User: A tryptophan, with phenylalanines and a leucine nearby, marks this site on UPF0225 protein HELO_2470. What does a 93-residue minibinder touch there?

Target: MNDSRCPCGTGRALAECCGHYHEGALAPTPEALMRARFSAFALGRNDYLLATWHPDFRPASLPDEDPTEWVRLEIVDTATQDDQGRVHFRATFREGRRWGVLQEDSNFSRHEGQWCYVDGEPRVMRLKPGRNDPCPCGSGKKGKQCCIRG

Starting binder: RSIVEELLERGELTEEQLERLLARPGAFGAAPLLEVRVTYEGEEYEVRAFAWPMPRGRYRARFIIVPVDPDDPDYEDPDAEPIIETLTLPPPR

Reply: Every structure and binding outcome here is a computer prediction, not a measurement. A binder loop sets F28 against that tryptophan, target W70, and its nonpolar neighbours. The binder's strands lie along target D119 to R126, and its acidic residues D69 and D72 pair with target K128.

User: The first trial is G29→D, at a binder glycine that only grazes target F41, W70 and L102. Rate it as positive, negative or null for affinity.

Reply: Negative, by the prediction. The variant cannot be placed reliably on the target, so its contacts are unknown. A charge is probably costly beside those nonpolar side chains. The starting binder remains the best design so far.

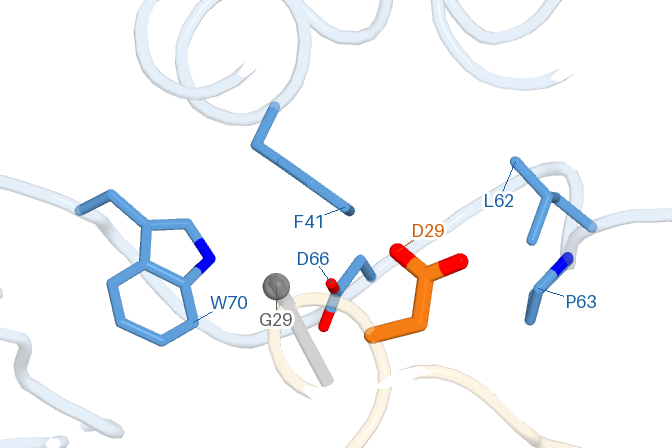
G29→D near target F41, L62, P63, D66 and W70, with the old side chain gray, the new one orange and target residues blue. The close-ups each come from a single predicted structure, whose polar contacts are dashed; some don't hold up in repeat predictions, and the text doesn't count them.

User: Binder F28 rests against target M34, F38, F41, W70, F89, A91 and L102, while binder E46, in the second strand, has no lasting contact. Does F28→M/E46→Y bind more poorly, as my colleague thinks?

Reply: No, it is predicted to bind more strongly, and both mutations carry forward. M28 keeps those partners except L102, and Y46 also stays off the target. Flexible methionine may fit the patch more comfortably than a ring, but neither mutation can be credited alone.

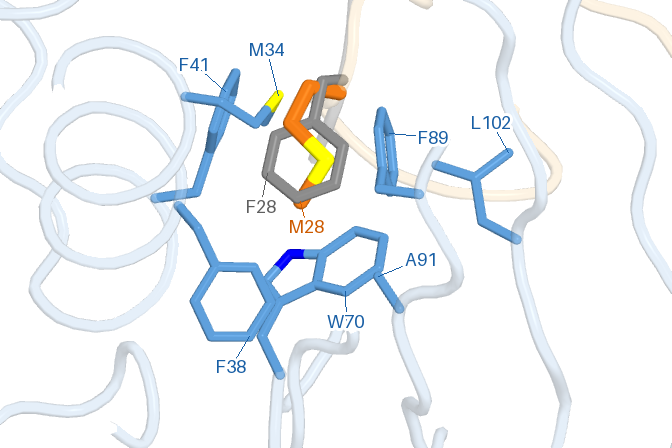
F28→M among target M34, F38, F41, W70, F89, A91 and L102.

User: Binder loop residue Y75 lies against target R126, L127 and K128. Hypothetically, would Y75→L make binding worse or better?

Reply: Better, as modelled, so it is kept. Leucine touches the same residues, while binder A31 now meets target T68 and binder D74 forms a salt bridge with target K128. The smaller side chain may let the loop settle closer.

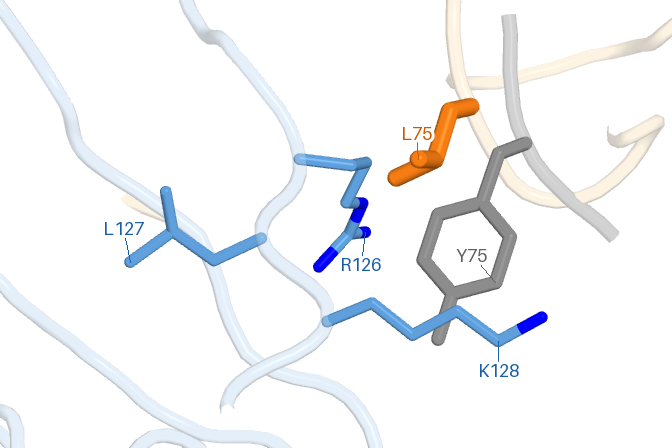
Y75→L beside target R126, L127 and K128.

User: V36, in the binder's first strand, has no persistent target contact. Would V36→A tighten or loosen the grip?

Reply: Loosen it greatly, the prediction says, so valine stays. Alanine has no target partner either, but binder R48 loses its hydrogen bond to the target V124 backbone, and binder E76 leaves target M125. Valine favors strands and may brace the binder's sheet.

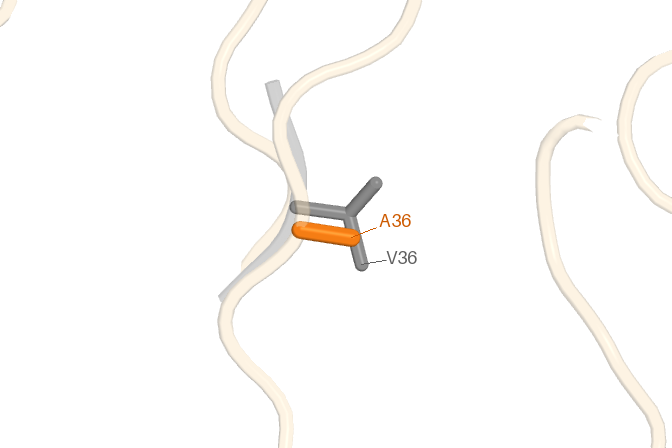
V36→A, with no target residue close enough to draw.

User: How's binding affected by D74→N, at the binder loop aspartate that pairs with target K128?

Reply: Negatively, by a large computed margin, and the mutation is dropped. Asparagine holds no steady contact. Binder I64 gains target R123, but packing is lost elsewhere, including binder D72 against K128. Since asparagine is nearly the same size, the missing charge is the likely cause.

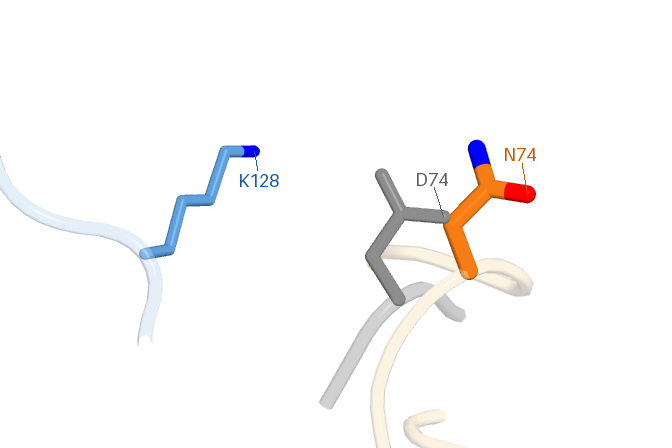
D74→N beside target K128.

User: In the best design so far, binder G29 only brushes target L102 and E104. Rate G29→T as positive, negative or null.

Reply: Positive for predicted affinity, and it carries forward. Threonine packs against target F41 and L62, binder M28 reaches target L102, and binder W52 gains target Y117. A small, uncharged side chain seems to fill space that glycine leaves empty, without aspartate's charge penalty.

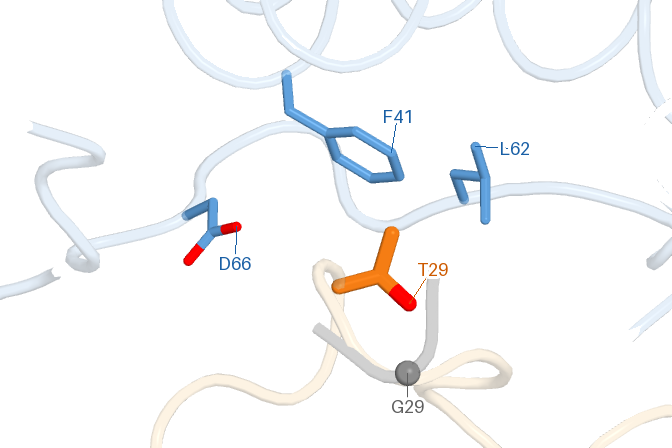
G29→T near target F41, L62 and D66, with the old binder laid onto the new pose.

User: V36→A comes up again, now with T29 present and the binder valine still off the target. Is my colleague right that it binds more poorly than the best design so far?

Reply: Yes, it is predicted to bind far more poorly, so V36 remains. Alanine makes no lasting contact, binder T29 loses target L62, and binder L33 loses target E95 and V124. These indirect losses again suggest that valine supports the binder's shape.

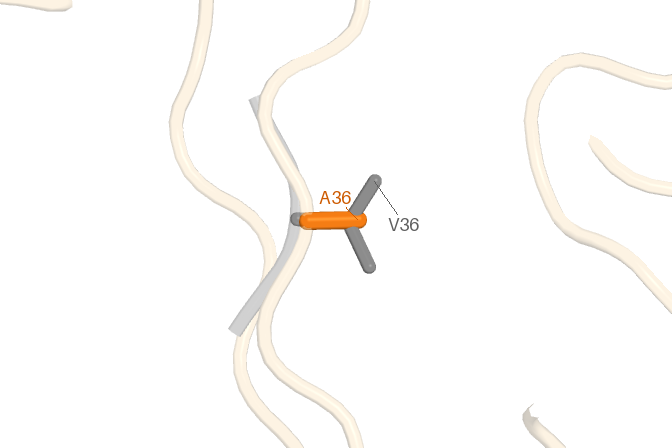
V36→A, with no target residue within drawing range.

User: Binder M28 nestles against target F38, F41, W70, F89 and L102, and binder loop residue E81 skims target R123. Would M28→A/E81→Y make binding worse or better?

Reply: Much worse in the prediction, and neither is kept. No dependable bound arrangement emerges. Alanine is probably too short to fill the nonpolar patch, though E81→Y may share the blame.

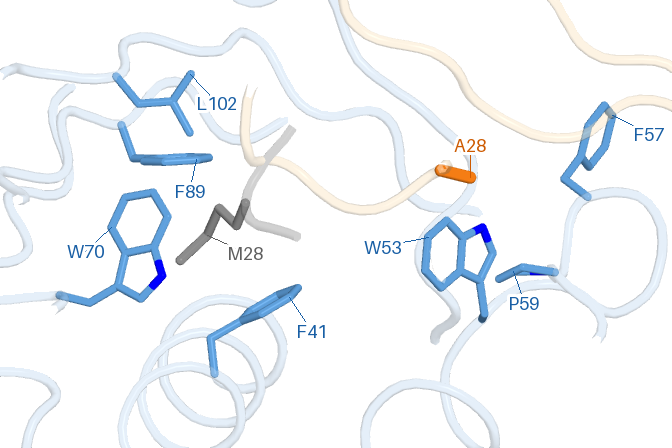
M28→A near target F41, W53, W70, F89 and L102, with the variant laid onto the earlier design's pose.

User: W52, in the binder's second strand, hydrogen-bonds to target Y117 and lies against it, D119, G120 and P122. Would W52→F tighten or loosen the grip?

Reply: Tighten it, as computed, giving a new best design so far. Phenylalanine gives up Y117 but keeps the others. Binder R24 gains a salt bridge to target D66, and binder A31 gains a backbone hydrogen bond to target T68 and contact with W70, although binder L33 loses its bond to target E95. The smaller ring may let the binder's loop seat better.

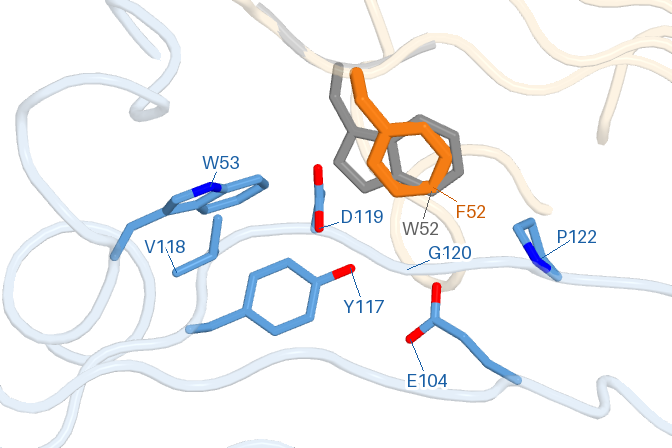
W52→F among target W53, Y117, D119, G120 and P122.

User: L33, in the binder's first strand, leans on target V124. How's binding affected by L33→M?

Reply: It isn't, really: predicted binding is about the same, and leucine stays. Methionine finds no steady partner, and binder P32 loses target P67 and E95. Those contacts may contribute little.

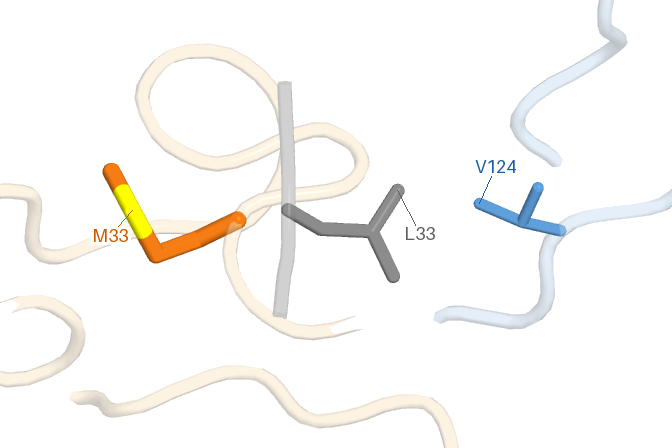
L33→M beside target V124.

User: Binder loop residue R24 touches target P63 and pairs with D66. Rate R24→I as positive, negative or null.

Reply: Negative for modelled affinity, so arginine is retained. Isoleucine scarcely reaches P63 and cannot form the salt bridge. Binder A31 also loses its hydrogen bond to target T68 and its contact with W70, and binder P32 leaves target P67. The charge pair plausibly helps pin this loop down.

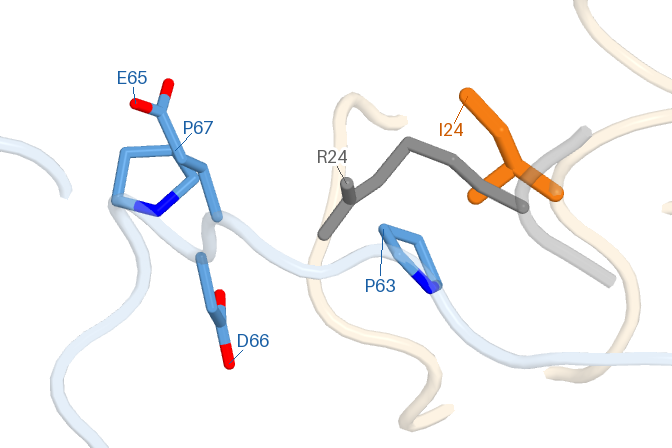
R24→I near target P63, E65, D66 and P67.

User: Binder T29 now sits against target L62 and P63. My colleague expects T29→I to bind more poorly. Is that true?

Reply: Yes, computed binding is far weaker, and threonine stays. Isoleucine keeps no stable contact. Binder F50 gains target R123, but binder M28, A31 and P32 lose target L102, W70 and P67 respectively. Both side chains branch near the backbone, so isoleucine's extra bulk or missing hydroxyl is the likely problem.

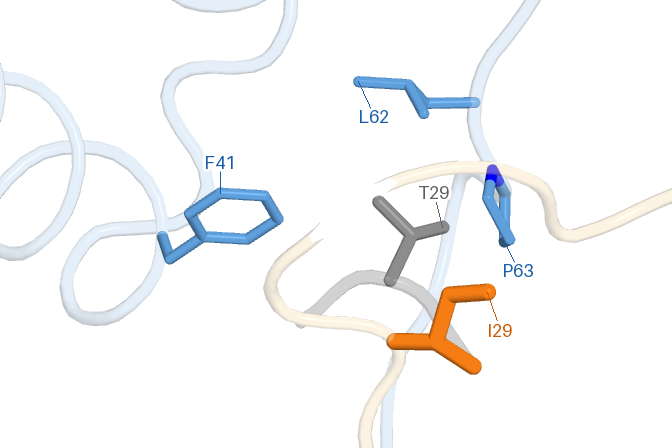
T29→I near target F41, L62 and P63.

User: Binder loop residue P25 rests on target P59. Hypothetically, would P25→Y make binding worse or better?

Reply: Far worse, as predicted, so it is discarded. Tyrosine finds no lasting partner, and the binder shifts. Its A30 and P32 pick up target W70 and V124, but its R24 loses the salt bridge and its A27 leaves target L102 and P122. Compact, rigid proline may set the loop's shape.

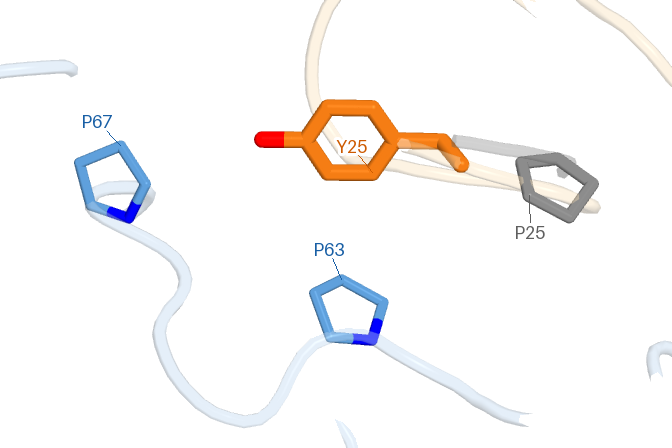
P25→Y near target P63 and P67, with the old binder laid onto the new pose.

User: Would M28→D tighten or loosen the grip, given that the binder methionine touches target F38, F41, W70, F89 and L102?

Reply: Loosen it severely, by the prediction, so M28 stays. The variant has no trustworthy placement. Burying a carboxylate among these side chains would probably strip away its water without supplying a polar partner.

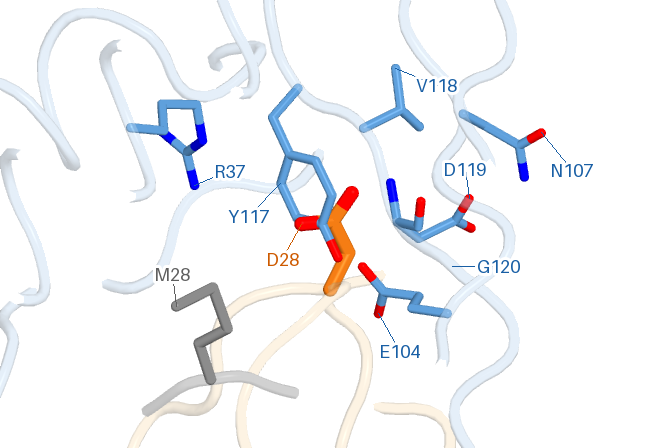
M28→D near target R37, E104, Y117 and D119, with the variant laid onto the earlier design's pose.

User: Binder loop residue G26 makes only glancing contact with target W53. How's binding affected by G26→Y?

Reply: Very negatively, as modelled, and glycine remains. Tyrosine hydrogen-bonds to target E104 and packs against it and P122, and binder F50 gains target R123. Yet binder A27 loses target L102 and P122, and binder A31 loses its bond to target T68. The ring seems to win its contacts by displacing the surrounding loop.

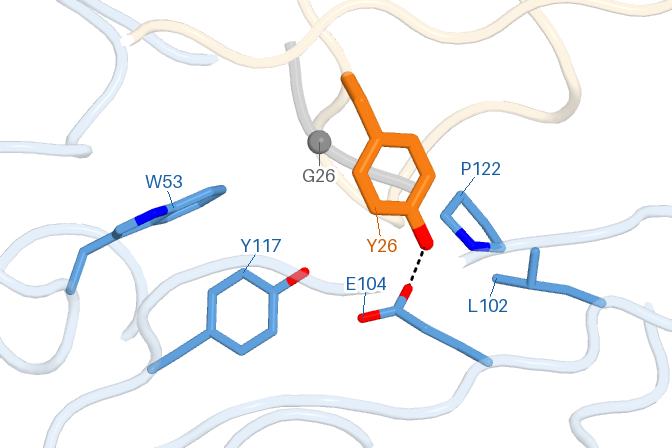
G26→Y among target W53, L102, E104, Y117 and P122.

User: P53, in the binder's second strand, fits against target F57, R58 and P59. Rate P53→W as positive, negative or null.

Reply: Strongly negative for expected affinity, so proline is kept. The binder's placement is too uncertain for contacts to explain why. Tryptophan may simply be too large to sit beside that target loop.

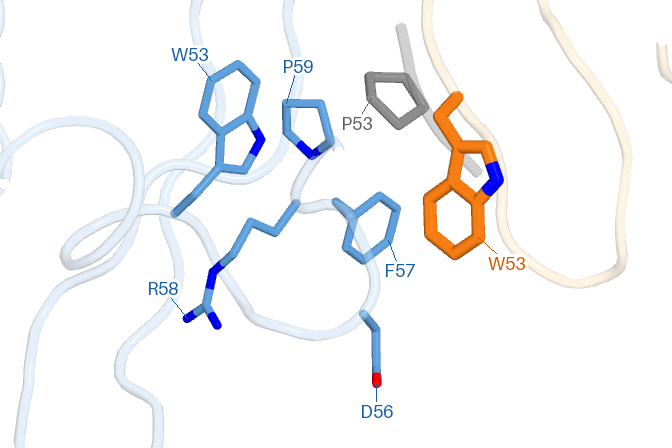
P53→W beside target W53, D56, F57, R58 and P59.

User: M28→S changes the binder methionine that lies among target F38, F41, W70, F89 and L102. Does it bind more poorly, as my colleague believes?

Reply: Yes, predicted binding is much poorer, and methionine stays. The backbone of S28 hydrogen-bonds to target E104 and Y117, and the residue packs against Y117 in place of methionine's partners. Binder A27 also loses target L102. These polar bonds apparently cannot replace a filled hydrophobic patch.

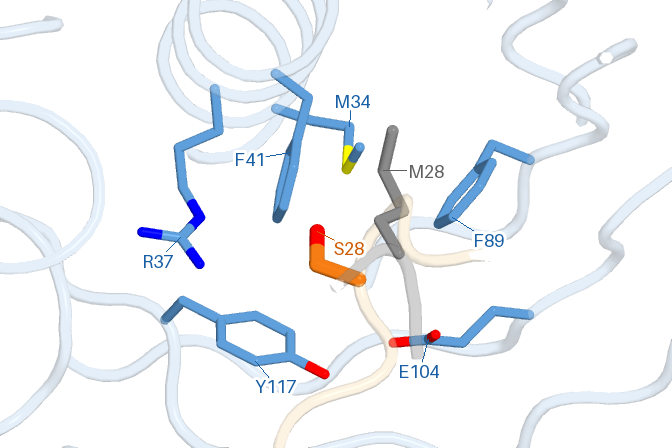
M28→S near target F41, F89, E104 and Y117, with the old binder laid onto the new pose.

User: Which design is best overall?

Reply: The one carrying F28→M/G29→T/E46→Y/W52→F/Y75→L. It is predicted to bind far better than the start, with a confidently modelled interface.

Final binder: RSIVEELLERGELTEEQLERLLARPGAMTAAPLLEVRVTYEGEEYYVRAFAFPMPRGRYRARFIIVPVDPDDPDLEDPDAEPIIETLTLPPPR

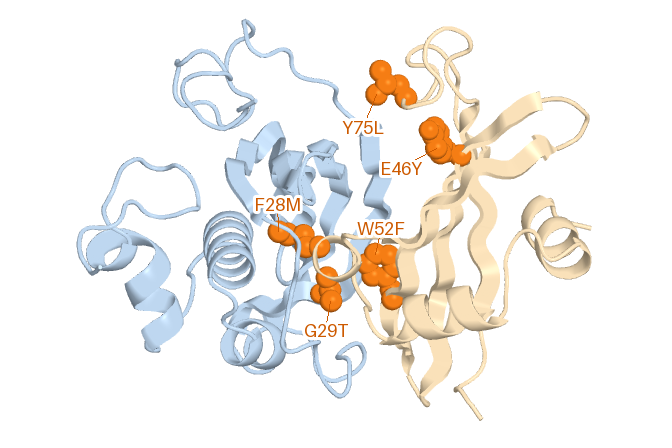
The whole final complex, with the target pale blue, the binder pale orange and side chains that differ from the start as orange spheres.

User: What does this target want from a binder?

Reply: The predictions favor a sizeable nonpolar side chain at binder position 28, against target F38, F41, W70, F89 and L102. Methionine serves, and phenylalanine also occupies the patch. In the surrounding binder loop, they favor arginine at 24 to pair with target D66, proline at 25, glycine at 26 and a small, neutral threonine at 29.

In the binder's sheet, they favor phenylalanine over tryptophan at 52, against target D119, G120 and P122, and proline at 53, beside target F57 to P59. Binder F50, R60 and R62 also line the target strand, though no trial tests them. Near target K128, the preference is for a negative charge at binder 74 and leucine over tyrosine at 75.

The predictions argue against small or polar residues at binder 28, aspartate or isoleucine at 29, large rings at 25, 26 or 53, and removing the charge at 24 or 74. They also disfavor trimming binder V36 to alanine, even though it has no steady contact with the target.